Our target is an FtsK gamma domain-containing protein from an unclassified member of the Hydrogenophilales, possibly just one domain of it. The site spans helices, a strand and neighbouring loops.

Here is the target: MGIKNPSLQDALEVLLQRQREHGKPVIDYPISLLQRRLRLGYACAVSLMGELKLLGFVRTISETAVQLTFSPTEQDSP

And here is our starting binder, a nanobody: EVQLVESGGGLVQPGGSLRLSCAASDYTFSSYLMGWYRQAPGKGREFVAAILVGGIRLYADSVKGRFTISRDNSKNTVYLQMNSLRAEDTAVYYCAAISSLNSDLLYWGQGTQVTVSS

Modelled complex:
């Protein structure tokens, strides 16, 4: 954990990028994805995913997959 | 500690519009992820919209194209413009704030009632 303090916003940006890359609302192995992209230990990635679920950004569909509850928008604010 | 106060709820006919406001207390508002949630009677709380620190906007599929989230950092306020309202949008709407500086700090407002009925 050390010096890094990844936030829910960081996790959301990772999930958004994955959705844009693959064009699917389903993320397979989301814990591993968070670990790789945010350089997290397992416990931290599990905790962060739990918060995403509690806040309704993801819905668990199996032990290895979650579904995003939102779609990316094509419009960026300046 | 952040305090959030929602306003702008009310009774509106189907097809109508409402704008909800959520005023935040004297914190570094610009560093929060801000969101709107809703809870209909007998249902769990449901994600509606969020605006990230960088300005990216996220919408639940059921509201995309009808609702618009925005923020005014000079007024410490986040807005939800709700257009083309339907009966299924009836719910108590809650503002939420999540600090990106102190991971996992979540704050909720008291809620404002939105009723869509003729």
């Amino acid at each position: 954990m050390g010096i890094k303090n990844p936030s829910l916003q960081d996790a959301l940006e990772v999930l958004l990028q994955r959705q844009r890359e693959h064009g699917k609302p389903v993320i397979d192995y989301p814990i591993s994805l968070l670990q790789r992209r945010l350089r997290l230990g397992y416990a931290c990635a599990v905790s962060l995913m739990g918060e995403l679920k509690l806040l309704g950004f993801v819905r668990t569909i199996s032990e290895t997959a979650v579904q995003l509850t939102f779609s990316p928008t094509e419009q960026d604010s300046p | 500690e952040v305090q959030l106060v929602e306003s702008g709820g009310g009774l509106v006919q189907p097809g109508g519009s409402l704008r909800l406001s959520c005023a935040a207390s004297d914190y570094t508002f610009s560093s929060y992820l801000m969101g709107w949630y809703r809870q209909a009677p007998g249902k769990g709380r449901e994600f509606v919209a969020a605006i990230l620190v960088g300005g990216i906007r996220l919408y639940a599929d059921s509201v995309k194209g009808r609702f618009t989230i925005s923020r005014d950092n000079s007024k410490n306020t986040v807005y939800l413009q709700m257009n083309s309202l339907r009966a299924e949008d009836t719910a108590v709407y809650y503002c939420a704030a999540i600090s990106s500086l102190n991971s996992d700090l979540l704050y909720w407002g008291q809620g404002t009632q939105v009723t869509v009925s003729s």

Numbering runs sequentially along each chain, without an antibody scheme. Nothing here is measured; structures and binding effects alike are computed. Each mutant is made from, and compared with, the best design so far, which we call the template. Edited positions belong to the binder, and the residues they touch belong to the target.

We begin in CDR2 with Y to V at position 59, where the tyrosine only grazes T69, F70 and S71. Predicted affinity rises. V59 makes a backbone hydrogen bond with S71, and binder R57 gains one with T73. Valine favors extended backbones, which may help this stretch pair with the target's strand. This becomes the template.

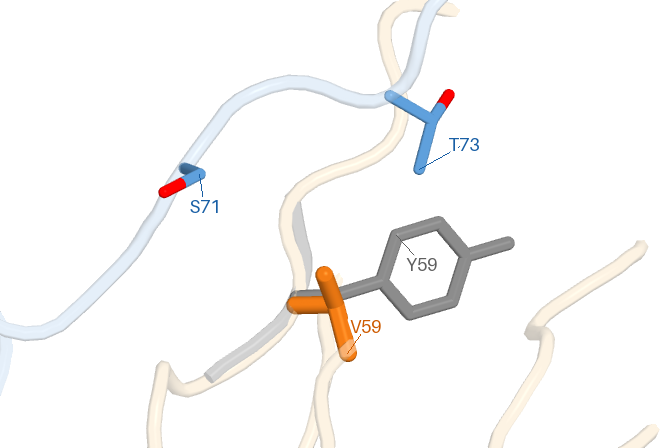
Y to V at position 59 near target S71 and T73, with the old side chain gray, the new one orange and target residues blue. Dashes in these pictures mark polar contacts in a single prediction; some don't hold up in repeat predictions, and the text doesn't count them.

Next come L to W at position 58 and I to L at position 98. L58 lies against L16, F57, F70 and P72, and I98 against L8. This mutant is expected to be a much weaker binder, and the model cannot place it reliably. Tryptophan may be too bulky, though either edit could be responsible.

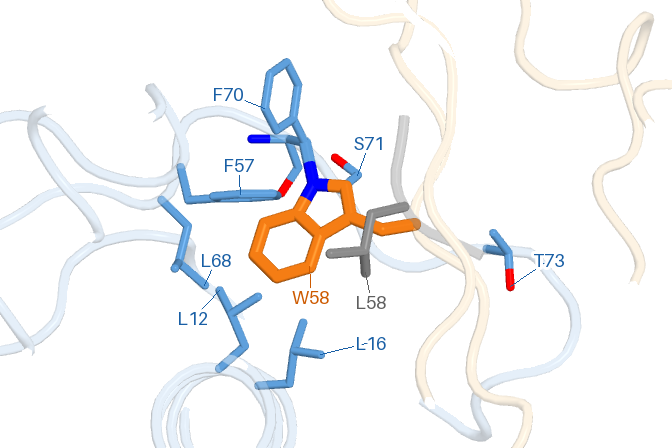
L to W at position 58, among target L12, L16, F57 and F70.

In CDR3, we try S to R at position 103 and D to S at position 104. S103 touches L8 and hydrogen-bonds to E51, while D104 sits near that same negative charge. Predicted affinity is essentially unchanged. R103 forms a salt bridge with E51 and a hydrogen bond to the P6 backbone, and S104 makes no lasting contact. These attractive contacts don't explain the flat result, and the template stays.

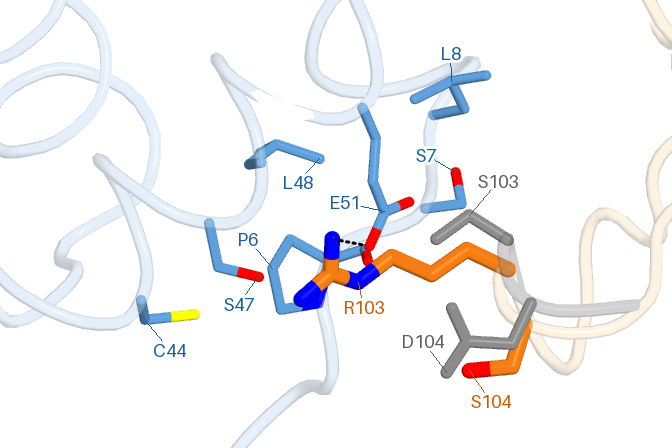
S to R at position 103 and D to S at position 104, near target P6, L48 and E51.

Now we combine S to R at position 103 with I to V at position 98 and L to I at position 106. The old residues touch L8 and E51, L8, and, faintly, L55, respectively. The combination is predicted to strengthen binding. R103 again reaches P6 and E51, V98 keeps L8, and I106 settles against L55. Charge pairing and closer packing may both contribute, and all three edits enter the template.

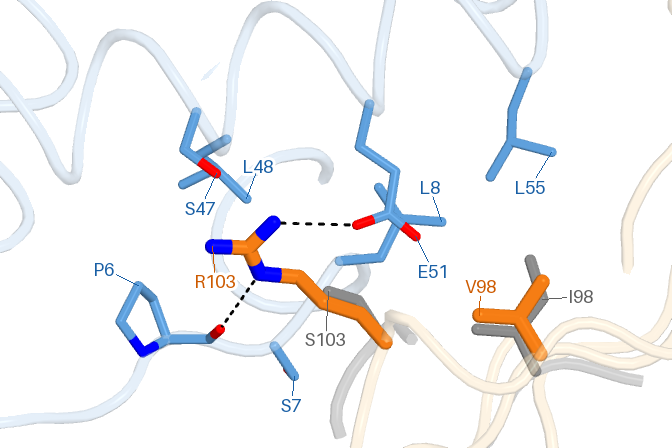
S to R at position 103 and I to V at position 98, near target L8, E51 and L55.

Take L to H at position 52, V to L at position 53 and I to V at position 106. L52 rests on Q9, the V53 backbone hydrogen-bonds to Q9, and I106 contacts L55. By the model, this mutant is far less likely to bind. No dependable pose emerges, so we cannot single out a cause.

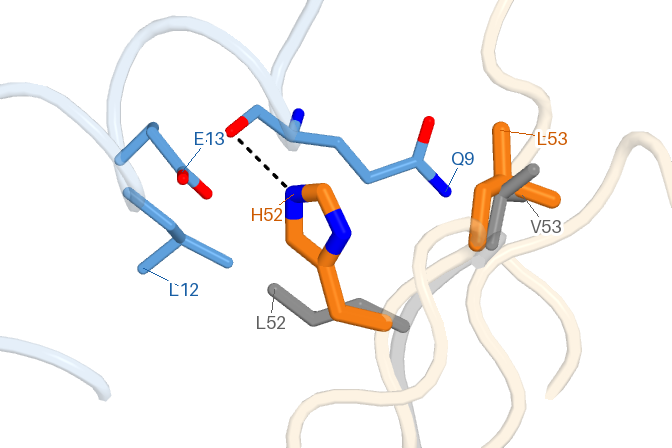
L to H at position 52 and V to L at position 53, near target Q9, L12 and E13.

What about R to L at position 103 with D to R at position 104? R103 contacts P6, L48 and E51, and D104 is still close to E51. Predicted affinity falls. R104 takes over the salt bridge, but L103 loses steady contact. Apparently a nearby positive charge cannot replace everything R103 does.

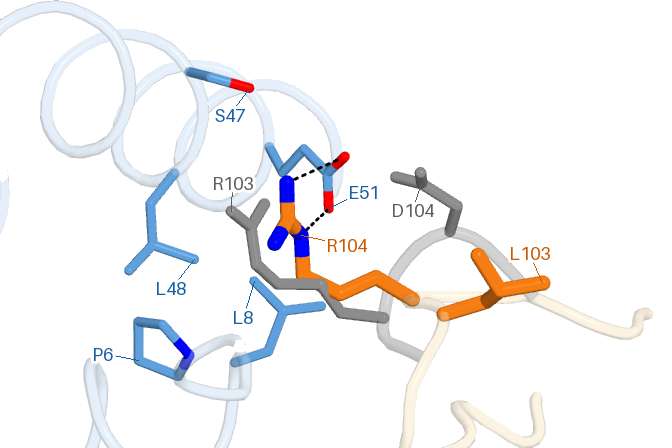
R to L at position 103 and D to R at position 104 near target P6 and E51, with the old binder laid onto the new pose.

Here is a single edit, L to A at position 58, where leucine nestles among L12, L16, F57, F70 and P72. It is predicted to weaken binding greatly. Alanine reaches only F70, and binder V59 and D61 lose their backbone bonds to S71 and T69. Filling this hydrophobic patch probably helps hold the strand pairing in place.

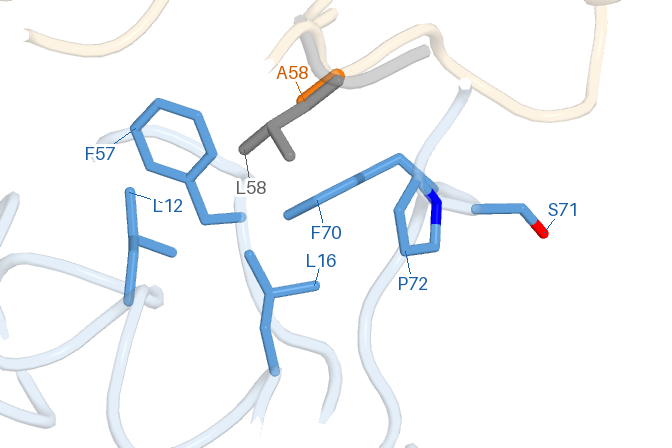
L to A at position 58, among target L12, L16, F57, F70 and P72.

We turn to L to H at position 52, D to E at position 104 and I to M at position 106, whose original residues sit by Q9, E51 and L55, respectively. Predicted affinity drops sharply, with no trustworthy pose. Histidine 52 recurs from an earlier mutant, making it a suspect, but it is never tested alone.

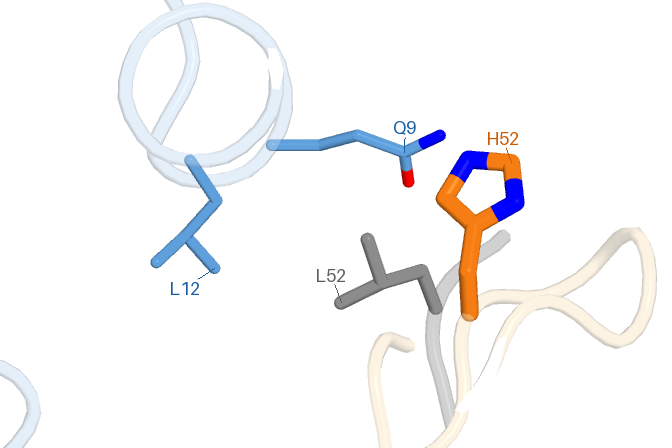
L to H at position 52 near target Q9 and L12, with the mutant laid onto the template's pose.

Consider L to I at position 52 by itself, again replacing the leucine on Q9. We get what is expected to be a far weaker binder. Isoleucine still touches Q9, and binder D61 loses its packing against F70. That hardly explains so large an effect; perhaps branching next to the backbone fits poorly here.

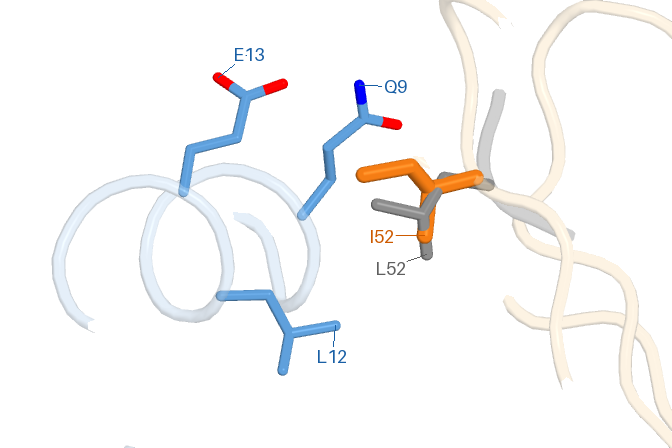
L to I at position 52, near target Q9, L12 and E13.

The next mutant carries V to G at position 53, R to D at position 57 and R to Y at position 103. V53 bonds to Q9, R57 to T73 and Q75, and R103 to P6 and E51. It is much less likely to bind, by the model, which finds no convincing arrangement. Added loop flexibility or lost arginine contacts could each matter.

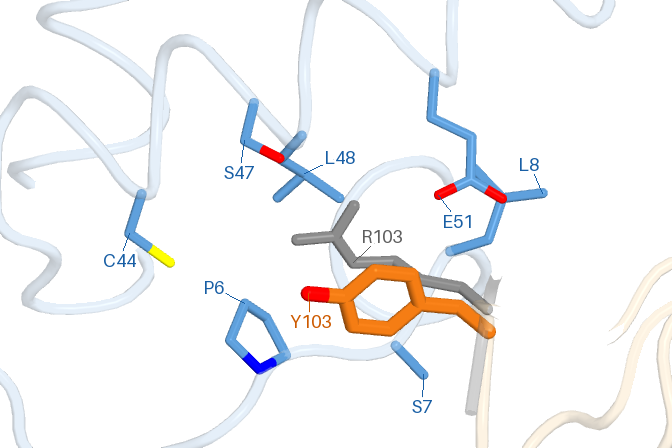
R to Y at position 103 near target P6, L48 and E51, with the mutant laid onto the template's pose.

Now L to I at position 33, in CDR1, joins L to D at position 58. L33 touches L8, and L58 occupies the hydrophobic patch. Predicted affinity falls steeply, and the pose is uncertain. Burying a charge in that patch is probably costly, though the edits are not separated.

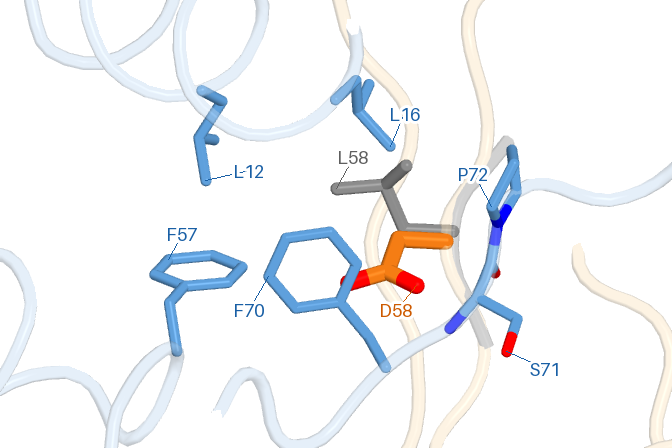
L to D at position 58 near target L12, L16, F57 and F70, with the mutant laid onto the template's pose.

Back at the leucine on Q9, we try L to F at position 52. This edit is predicted to weaken binding severely. F52 touches Q9 and L12, but binder L58 loses L12 and L16. The ring may crowd its neighbour away; together with isoleucine, this suggests that shape matters more here than hydrophobicity alone.

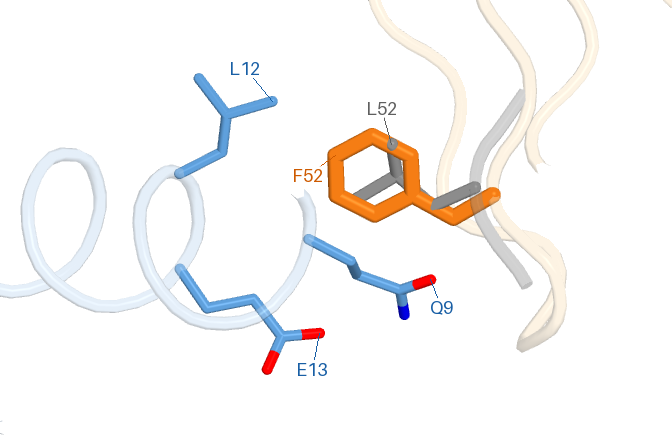
L to F at position 52, near target Q9, L12 and E13.

Then we have R to S at position 57, L to Y at position 58 and R to V at position 103. These replace side chains touching T73 and Q75, the hydrophobic patch, and P6, L48 and E51, respectively. The mutant is expected to be a much weaker binder. S57 keeps T73 but not Q75, Y58 misses F57, and V103 cannot form the salt bridge. Binder V53 also loses its bond to Q9. The losses may well add up.

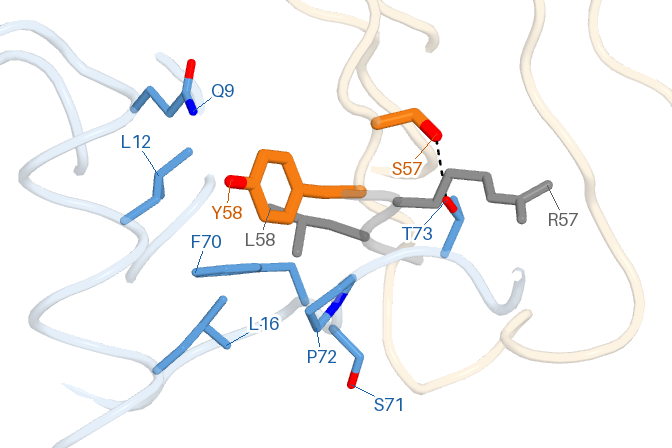
L to Y at position 58 and R to S at position 57, near target L12, L16, F70 and T73.

Let's look at L to V at position 33 with S to Q at position 100. L33 contacts L8, and S100 just brushes S7. By the model, this mutant is more likely to bind. V33 touches L8 and Q9, Q100 hydrogen-bonds to S7, and binder L52 gains L12. A smaller side chain may let the helix sit closer while the longer one reaches a polar partner. Both edits join the template.

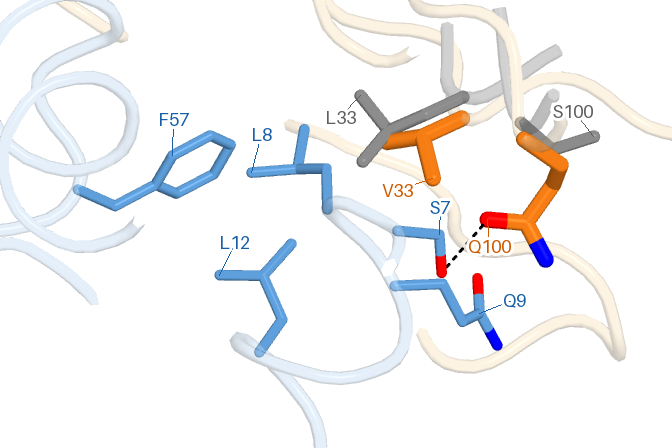
L to V at position 33 and S to Q at position 100, near target S7, L8 and Q9.

We now pair L to N at position 58 with R to Y at position 103. L58 fills its patch, and R103 contacts P6, S47, L48 and E51. Predicted affinity plunges. The binder shifts: N58 bonds to the backbone of L55 and G56, Y103 lies against P6, C44, S47 and L48, and binder Y37 moves from L55 to L54. These new contacts seem not to repay the lost packing and salt bridge.

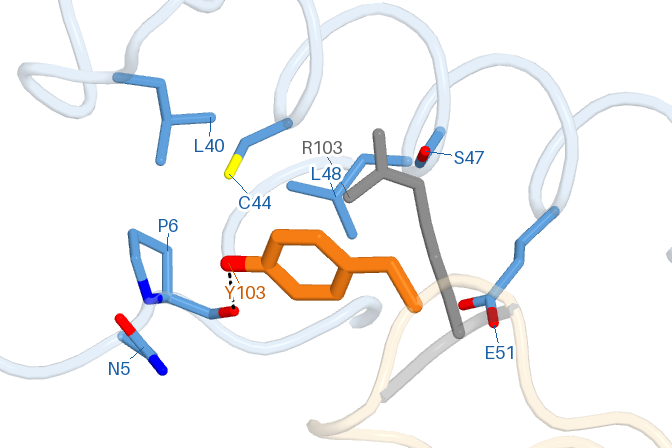
R to Y at position 103 near target P6, C44, S47 and L48, with the old binder laid onto the new pose.

And L to N at position 58 alone, replacing the leucine among L12, L16, F57, F70 and P72? This is predicted to weaken binding greatly, leaving no reliable pose. So this edit is damaging by itself, probably because a polar amide suits such greasy surroundings poorly.

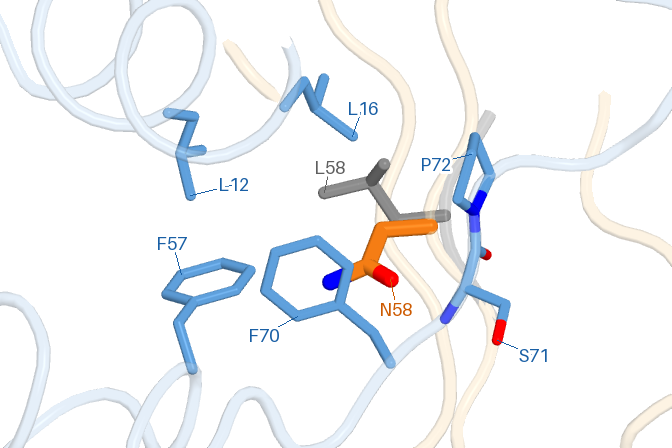
L to N at position 58 near target L12, L16, F57 and F70, with the mutant laid onto the template's pose.

The best design, then, carries V33, V59, V98, Q100, R103 and I106. It has a confidently modelled interface and is expected to be a far stronger binder than our starting nanobody.

Here is its sequence: EVQLVESGGGLVQPGGSLRLSCAASDYTFSSYVMGWYRQAPGKGREFVAAILVGGIRLVADSVKGRFTISRDNSKNTVYLQMNSLRAEDTAVYYCAAVSQLNRDLIYWGQGTQVTVSS

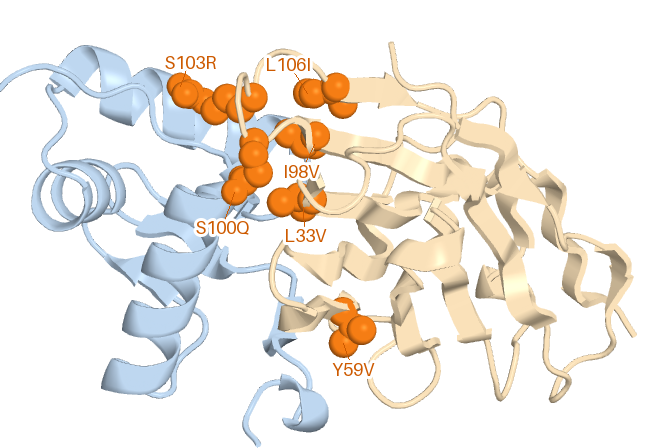
The final complex, with the target pale blue, the binder pale orange and side chains that differ from the start as orange spheres.

So what does this target want? The predictions favor leucine at binder position 58, filling the patch of target L12, L16, F57, F70 and P72, and leucine at 52, against Q9 and L12. They favor valine at 59, within a stretch whose backbone pairs with target T69, S71 and T73. Binder Y37 and F47, never edited, cover target L55 and F57.

With less certainty, because these edits come in groups, they favor valines at 33 and 98 against target L8, isoleucine at 106 against L55, glutamine at 100 for S7, and arginine at 103 for P6 and E51. Avoid shrinking position 58 or making it polar, be wary of aromatic rings there, and avoid reshaping position 52, even conservatively. And don't count on a salt bridge to target E51 alone to raise predicted affinity.